# Editing a nanobody against a YozE SAM-like domain

The target was a YozE SAM-like domain-containing protein from Chloroflexota, and the sequence used may represent just one domain of it. The site was a patch of helices and adjoining loops, where hydrophobic side chains lay among polar and often acidic ones.

Target sequence: MTERADSIMQQTFYQWLTSQTDREDVVGDFAATMQQFEEPQATRKKANAHMKWATWLVDKNATVDVIRAFNLAWREYQMNAELA

Starting nanobody: AVQLQASGGGFVQPGGSLRLSCAASGFTAFIAVVGWFRQAPGKEREFVSAINLIRDRTYYADSVKGRFTISRDNSKNTVYLQMNSLRAEDTATYYCAAVDLPTEPVSYPEGYSYWGQGTQVTVSS

Structure prediction before any mutation:
């Protein structure tokens, strides 16, 4: 398996997100915030990962702005996987 | 909910110093920015300083640069505003504010979700 192709196809959302922390936009700010937390175990499997992430964020009392940033980041994560 | 407590205000002569504290409690896990604003009677609330706790960036209004220093103490969940070389025009009620994820410039009060009670700073002979 090639390392680049496997990384793109097999990256969890958290793994991709924490590679985005240097961005100077809302996704980068969200990534930097999320880097402070360990990857939630429930989100390490791909099944229902978006819903598991949303549930985890709500349990942490994420505001509407945090949830919006999460959904923007999630869309980019999916688009990045589709382009690979 | 997040609760903020601003403290450390008082009376001081021109040229003196004070240190304000903004202590956060409650669900603070996502707080990314803490800002200080001030308001004198009959004036609009104005930006003083902010710190982005995630990226370790500090911001200052031009009127306070070189005199005020914002900092943090992670062990106490507290942000400080060290105010040196105080002037009469610094007299105001000082408020701290916080937000989980900034969607506005840090100088915009509209970008903050949580606000503390004010602490009075009076600079007079």
């Amino acid at each position: 398996m090639t390392e680049r192709a496997d990384s793109i196809m097999q990256q969890t959302f958290y793994q991709w997100l924490t590679s985005q922390t240097d961005r100077e936009d809302v996704v980068g700010d969200f990534a930097a915030t999320m880097q402070q937390f360990e990857e939630p175990q429930a989100t390490r499997k791909k099944a229902n990962a978006h819903m598991k992430w949303a549930t985890w964020l709500v349990d942490k009392n994420a505001t509407v702005d945090v949830i919006r940033a999460f959904n923007l980041a999630w869309r980019e994560y999916q688009m990045n996987a589709e382009l690979a | 909910a997040v609760q903020l407590q601003a403290s450390g205000g008082g009376f001081v002569q021109p040229g003196g110093s004070l240190r304000l504290s903004c202590a956060a409690s409650g669900f603070t896990a996502f707080i990314a920015v803490v800002g200080w604003f001030r308001q004198a009677p009959g004036k609009e609330r104005e930006f003083v300083s902010a710190i982005n706790l995630i990226r370790d960036r500090t911001y200052y209004a031009d009127s306070v640069k070189g005199r005020f220093t914002i900092s943090r103490d992670n062990s106490k969940n507290t942000v400080y505003l060290q105010m040196n070389s105080l002037r009469a025009e610094d007299t105001a009620t000082y408020y701290c504010a916080a937000v989980d994820l900034p969607t506005e410039p840090v100088s915009y009060p509209e970008g903050y979700s949580y606000w503390g009670q004010g602490t009075q700073v009076t600079v007079s002979s």

All structures and binding effects described here were computed, not observed in experiments. Numbering is sequential along each chain and follows no antibody scheme.

In the starting model, the binder's CDR1 set Phe27 against target Asn61 and Ala29 against target Phe37, while its Phe30 lay among target Thr33, Met34, Phe37, Leu57, Lys60, Asn61 and Ala62. CDR2 contributed Ile54, Arg55 and Arg57, and CDR3 contributed Asp100 and Leu101. Each step was made on the current lead, the best design up to that point, beginning with this one.

## Step 1: tyrosine in place of Arg55

Tyrosine in place of Arg55 shifted predicted binding sharply for the worse. The arginine had formed a salt bridge with target Asp29 and hydrogen bonds to the backbone of target Thr21, Arg23 and Gly28. The variant could not be placed reliably, perhaps because a neutral ring offers neither the charge nor the spread of donors that a guanidinium group does.

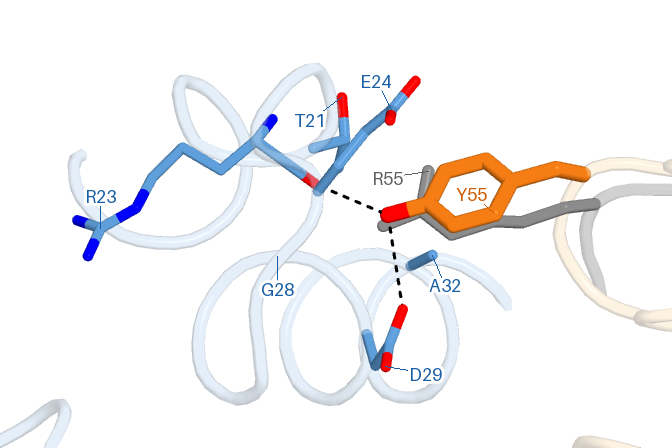
Tyrosine (orange) in place of binder Arg55 (gray), with target residues in blue, including Thr21, Arg23, Gly28 and Asp29. Throughout, dashed lines are the polar contacts of just the one model drawn; the description keeps to bonds found in a majority of the models.

## Step 2: tryptophan in place of Phe30

With tryptophan in place of binder Phe30, the complex was predicted to be about as tight as the current lead's. The indole kept most of the old neighbors, traded target Asn61 for Val66, and hydrogen-bonded to the backbone of target Lys60, while binder Asp100 lost its contact with target Thr63. There was apparently room for a larger ring but no net benefit, and the edit was not kept.

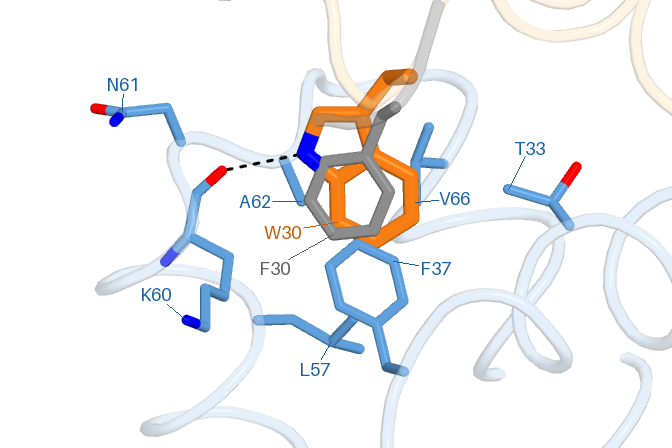
Tryptophan in place of binder Phe30, with target Phe37, Leu57, Lys60 and Val66.

## Step 3: glutamate in place of Arg55

Glutamate in place of Arg55 was computed to reduce affinity greatly. No dependable pose emerged, but the edit would put a negative charge beside target Asp29 and the backbone carbonyls, where repulsion seems likely.

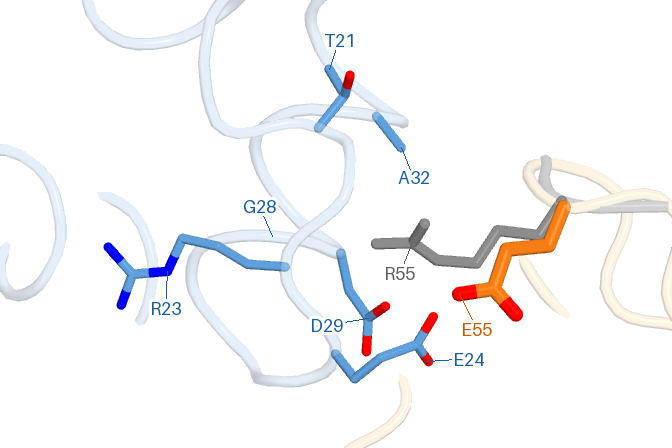
Glutamate in place of binder Arg55, laid onto the earlier pose, with target Thr21, Arg23, Gly28 and Asp29.

## Step 4: valine in place of Ile54, serine in place of Asp100

With valine in place of Ile54 and serine in place of Asp100, the modelled association seemed to hold. Valine kept isoleucine's contacts with target Ala32 and Thr33 but fell short of Gln36. Serine hydrogen-bonded to target Thr63, which the aspartate had simply rested against. The pair could have been individually neutral or mutually cancelling, and the current lead stood.

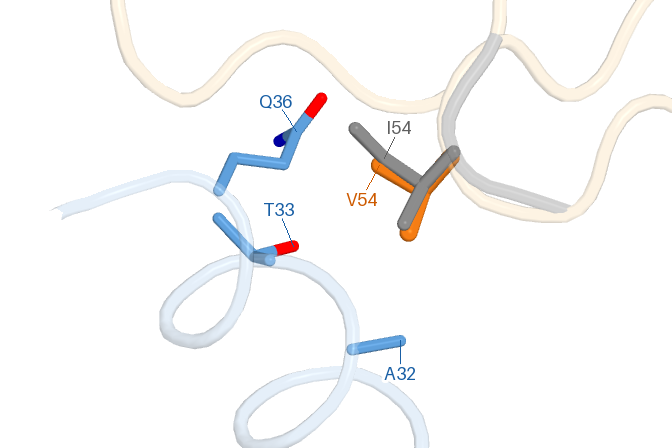
Valine in place of binder Ile54, with target Ala32, Thr33 and Gln36.

## Step 5: asparagine in place of Arg57

The mutant with asparagine in place of Arg57 was expected to bind less avidly than the current lead. The salt bridge to target Glu24 disappeared, and the short, neutral amide found no lasting partner. Losing that charge pair is the simplest explanation, although binder Phe30 also came away from target Thr33.

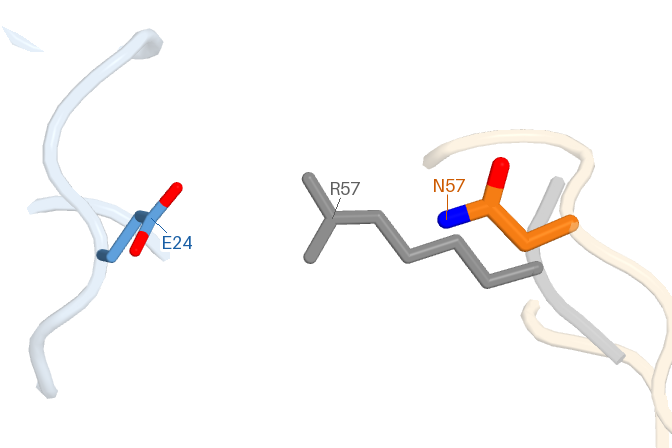
Asparagine in place of binder Arg57, with target Glu24.

## Step 6: threonine in place of Phe30

Threonine in place of binder Phe30 moved predicted binding in a strongly unfavorable direction. The ring had reached from target Met34 and Phe37 across to Leu57 and Ala62, and without it the binder's placement was uncertain. Threonine was probably too small and polar for that space.

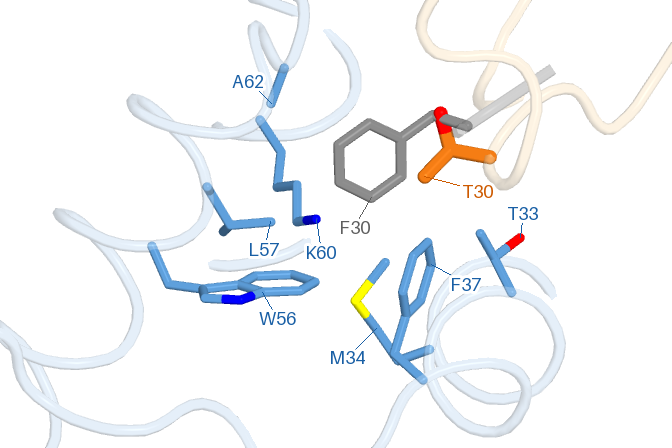
Threonine in place of binder Phe30, with target Met34, Phe37, Leu57 and Ala62.

## Step 7: threonine in place of Arg55

The complex bearing threonine in place of Arg55 was predicted to be far looser. Its geometry was unresolved, but so short a side chain could hardly span target Asp29 and the backbone sites. Aromatic, acidic and small polar replacements had all fared badly, suggesting a need for arginine's combination of reach, charge and donors.

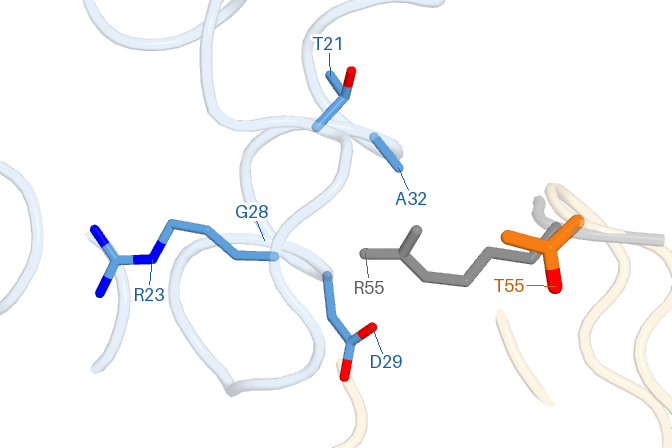
Threonine in place of binder Arg55, with target Thr21, Arg23, Gly28 and Asp29.

## Step 8: aspartate in place of Ala29, lysine in place of Arg57

Aspartate in place of Ala29, together with lysine in place of Arg57, was computed to be roughly neutral for affinity. The aspartate stayed against target Phe37 and added a salt bridge to target Lys60. The lysine, though positive, did not sustain the bridge to target Glu24. Binder Phe30, Asp100 and Leu101 also lost contact with target Asn61, Thr63 and Val66, respectively. The new bridge may have offset these losses, and the pair was not carried forward.

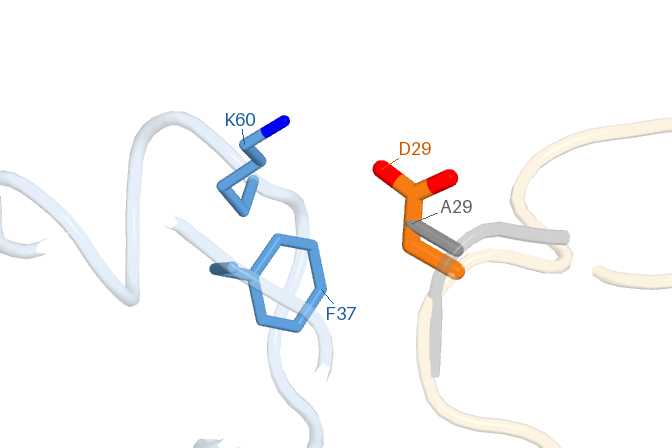
Aspartate in place of binder Ala29, with target Phe37 and Lys60.

## Step 9: arginine in place of Phe27

With arginine in place of Phe27, the modelled association seemed to deteriorate. Both side chains lay against target Asn61, and the only loss was between binder Phe30 and target Thr33. The contacts explain little here, though a positive charge near target Lys60 might be unwelcome.

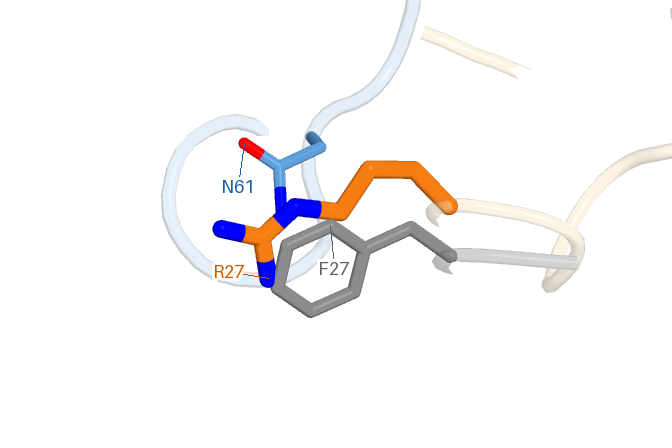
Arginine in place of binder Phe27, with target Asn61.

## Step 10: valine in place of Ile54

The mutant with only valine in place of Ile54 was expected to bind more avidly, and it became the current lead. Valine again touched target Ala32 and Thr33 without reaching Gln36. Binder Pro102 gained a contact with target Asp29, while binder Ala29 eased off target Phe37 and binder Phe30 left target Thr33 and Asn61. The smaller side chain may have let the loops settle differently. Comparison with step 4 suggests that serine at position 100 had cancelled this benefit.

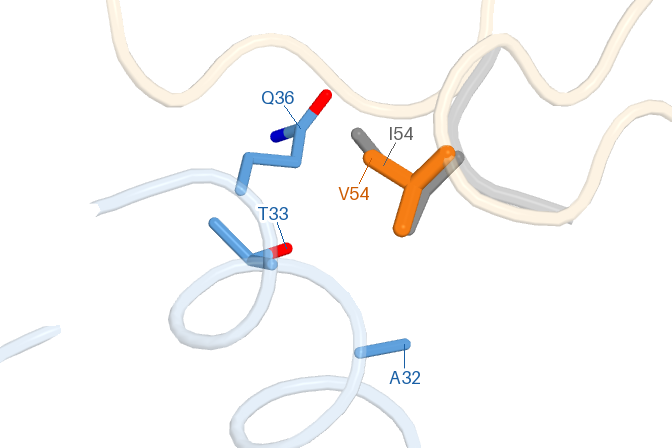
Valine in place of binder Ile54, with target Ala32, Thr33 and Gln36.

## Step 11: aspartate in place of Ala29, glutamine in place of Asp100

Aspartate in place of Ala29 and glutamine in place of Asp100 shifted predicted binding favorably, and both were carried forward. Where alanine had only grazed target Phe37, aspartate rested against it and formed a salt bridge with target Lys60.

In the preceding lead, Asp100 had hydrogen-bonded to target Thr63 and touched Val66. Glutamine kept those interactions, packed against target Ala62 and Thr63, and added hydrogen bonds to the backbone of Asn61 and Thr63. An amide both donates and accepts, which suits an exposed loop backbone. Binder Phe30 also exchanged target Val66 for Met34 and Trp56, and binder Leu101 gained target Val26. Neither edit was tested alone, so the credit belongs to the pair.

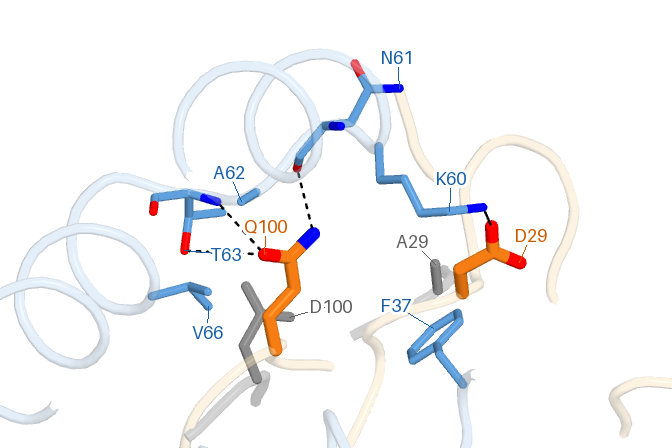
Glutamine in place of binder Asp100 and aspartate in place of binder Ala29, with target Phe37, Lys60, Asn61 and Thr63.

## Step 12: leucine in place of Gln100

The complex with leucine in place of Gln100 was predicted to be much looser than the current lead's. No trustworthy pose was found. Leucine is similar in size, but its side chain cannot hydrogen-bond to target Asn61 or Thr63, which points to a need for polarity here.

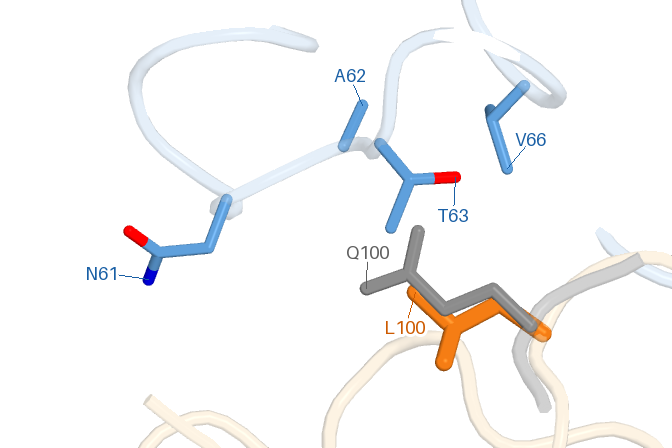
Leucine in place of binder Gln100, with target Asn61, Ala62, Thr63 and Val66.

## Step 13: methionine in place of Leu101

Methionine in place of Leu101 caused a large drop in computed affinity. It met the same target residues as leucine (Val26, Asp29, Phe30, Asp65 and Val66), and binder Phe30 regained target Thr33. The contacts do not account for the drop, although a flexible, unbranched chain may fit this surface less snugly.

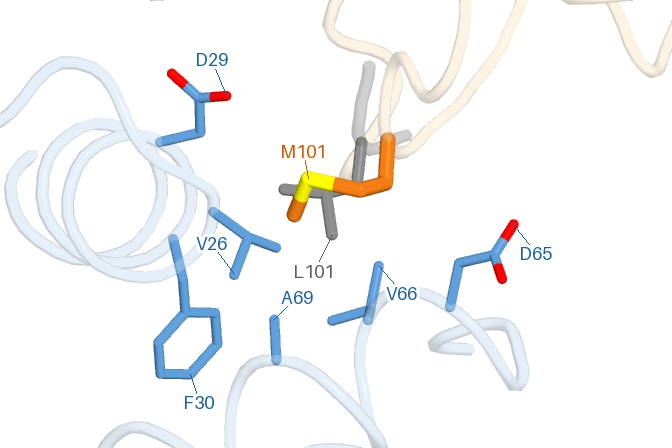
Methionine in place of binder Leu101, with target Val26, Phe30, Asp65 and Val66.

## Step 14: methionine in place of Leu101, leucine in place of Tyr114

With methionine in place of Leu101 and leucine in place of Tyr114, the modelled association seemed to deteriorate severely. Methionine additionally reached target Ala69, and binder Phe30 again picked up target Thr33. Tyr114 had only brushed target Thr63, and its replacement made no persistent contact. Methionine alone had already produced a large loss, and the second edit did not rescue it.

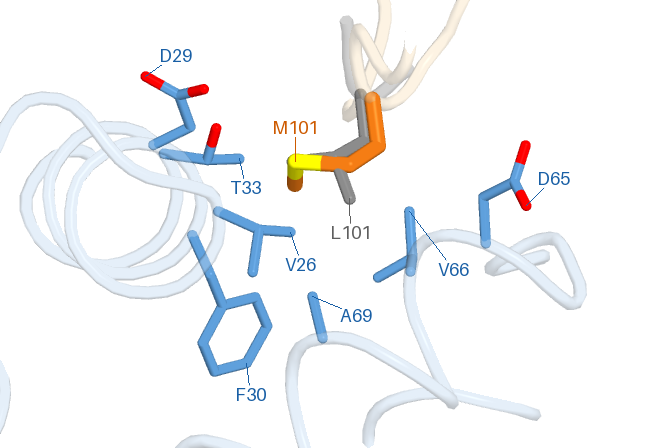
Methionine in place of binder Leu101, with target Val26, Phe30, Val66 and Ala69.

## Step 15: lysine in place of Gln100

The mutant with lysine in place of Gln100 was expected to bind far less avidly. Lysine still bonded to the backbone of target Asn61 and touched Thr63, but lost the hydrogen bonds to Thr63 and the packing against Ala62 and Val66. Despite some new packing elsewhere, binder Asp29 lost its bridge to target Lys60, and binder Leu101 left target Val26 and Phe30. A side chain that only donates probably could not stand in for the amide.

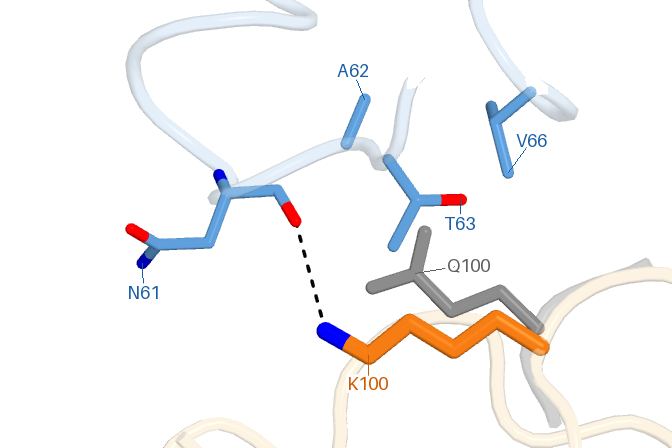
Lysine in place of binder Gln100, with target Asn61, Ala62, Thr63 and Val66.

## Step 16: leucine in place of Phe30

Leucine in place of binder Phe30 shifted predicted binding for the better, and this design became the current lead. Leucine kept target Phe37, Lys60 and Ala62 but gave up Met34, Trp56 and Leu57, while binder Arg55 gained packing against target Asp29 and Ala32. Unlike threonine, leucine may have been large and hydrophobic enough to hold this spot while allowing CDR2 to sit closer.

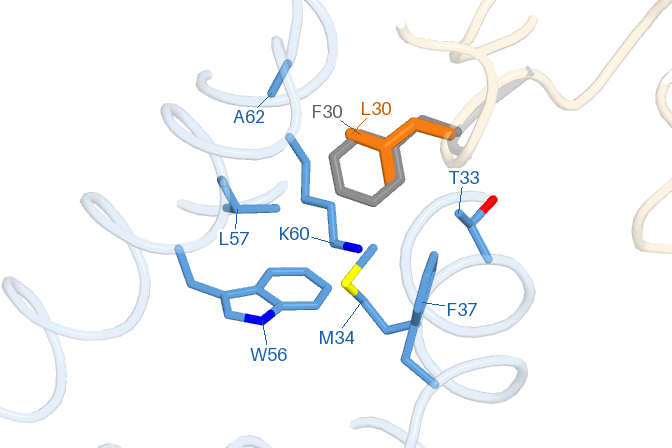
Leucine in place of binder Phe30, with target Met34, Phe37, Trp56, Lys60 and Ala62.

## Step 17: leucine in place of Val54

With leucine in place of Val54, the complex was predicted to be looser. Leucine reached target Gln36, as isoleucine had, and binder Leu30 gained target Thr33, but Arg55 lost its new packing against target Asp29 and Ala32. Both larger residues had now trailed valine, suggesting that bulk here props CDR2 away from the helix.

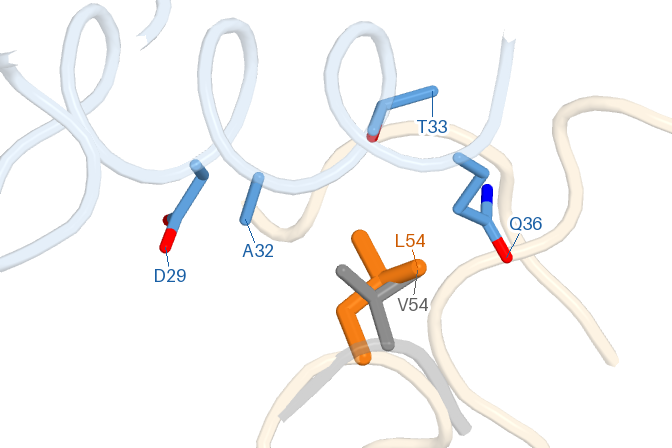
Leucine in place of binder Val54, with target Asp29, Ala32, Thr33 and Gln36.

## Step 18: tyrosine in place of Leu101

Tyrosine in place of Leu101 was computed to lower affinity substantially. It hydrogen-bonded to the backbone of target Val26, kept Asp29 and Asp65 and reached Ala69, but no longer packed against target Val26, Phe30 or Val66. The new bond apparently could not repay the lost hydrophobic fit.

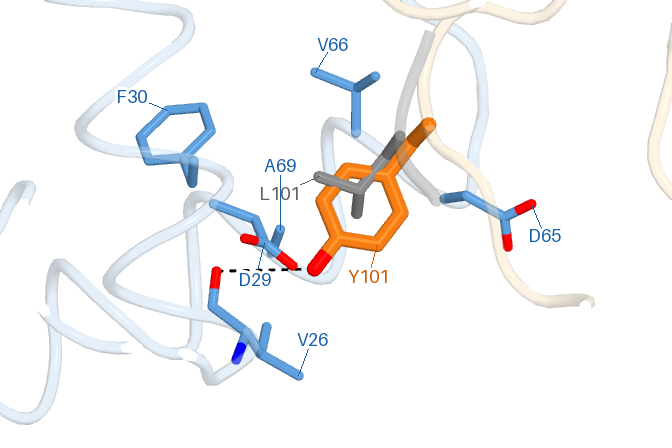
Tyrosine in place of binder Leu101, with target Val26, Phe30, Val66 and Ala69.

## Step 19: glycine in place of Asp29, phenylalanine in place of Pro102

With glycine in place of binder Asp29 and phenylalanine in place of Pro102, the modelled association seemed to weaken greatly. Glycine gave up target Phe37 and the salt bridge to Lys60. Phenylalanine exchanged proline's contact with target Asp29 for target Val26, Phe30, Val66 and Ala69. Binder Phe27, Arg55 and Thr103 lost packing against target Asn61, Asp29 and Asp65, respectively. Both edits could make their loops more flexible, and their effects cannot be separated.

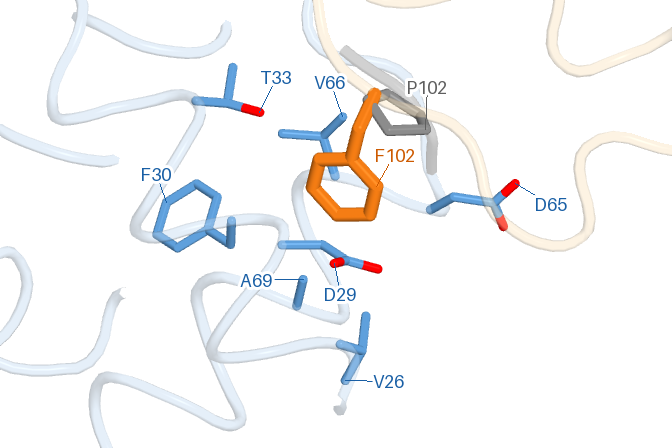
Phenylalanine in place of binder Pro102, with the earlier binder laid onto the new pose beside target Val26, Phe30, Val66 and Ala69.

## The final design

The best design was that of step 16, with aspartate in place of Ala29, leucine in place of Phe30, valine in place of Ile54 and glutamine in place of Asp100. It was predicted to bind far better than the starting nanobody. Its confidently modelled interface also included a hydrogen bond from framework Lys76 to target Gln36.

Final sequence: AVQLQASGGGFVQPGGSLRLSCAASGFTDLIAVVGWFRQAPGKEREFVSAINLVRDRTYYADSVKGRFTISRDNSKNTVYLQMNSLRAEDTATYYCAAVQLPTEPVSYPEGYSYWGQGTQVTVSS

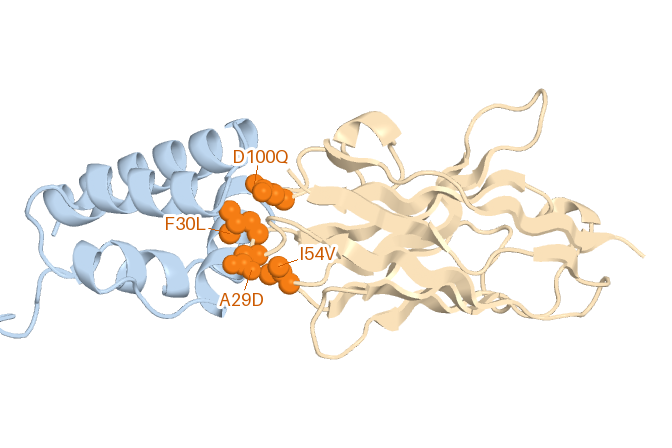
The whole final complex, with the target pale blue, the binder pale orange and the side chains that differ from the start as orange spheres.

## What this target wants from a binder

The predictions favor an interface carried by binder positions 30, 55, 100 and 101. Position 55 wants arginine, to engage target Asp29 and the nearby backbone. Position 101 wants leucine against target Val26, Phe30 and Val66. Position 30 needs a substantial hydrophobic side chain, with leucine the best of those tried, and position 100 suits one that hydrogen-bonds to target Thr63 and its loop, as glutamine did.

Around these, the models favor a compact valine at 54, arginine at 57 for target Glu24, and phenylalanine at 27. Aspartate at 29 complements target Lys60, though it was never tested alone.

They argue against replacing Arg55 or Leu101, even with something as mild as methionine at 101. They also disfavor a small polar residue at 30, leucine or lysine at 100, and extra bulk at 54. Touching more of this target did not reliably improve predicted binding, and at positions 30 and 54 the favored side chain touched less of it than the original.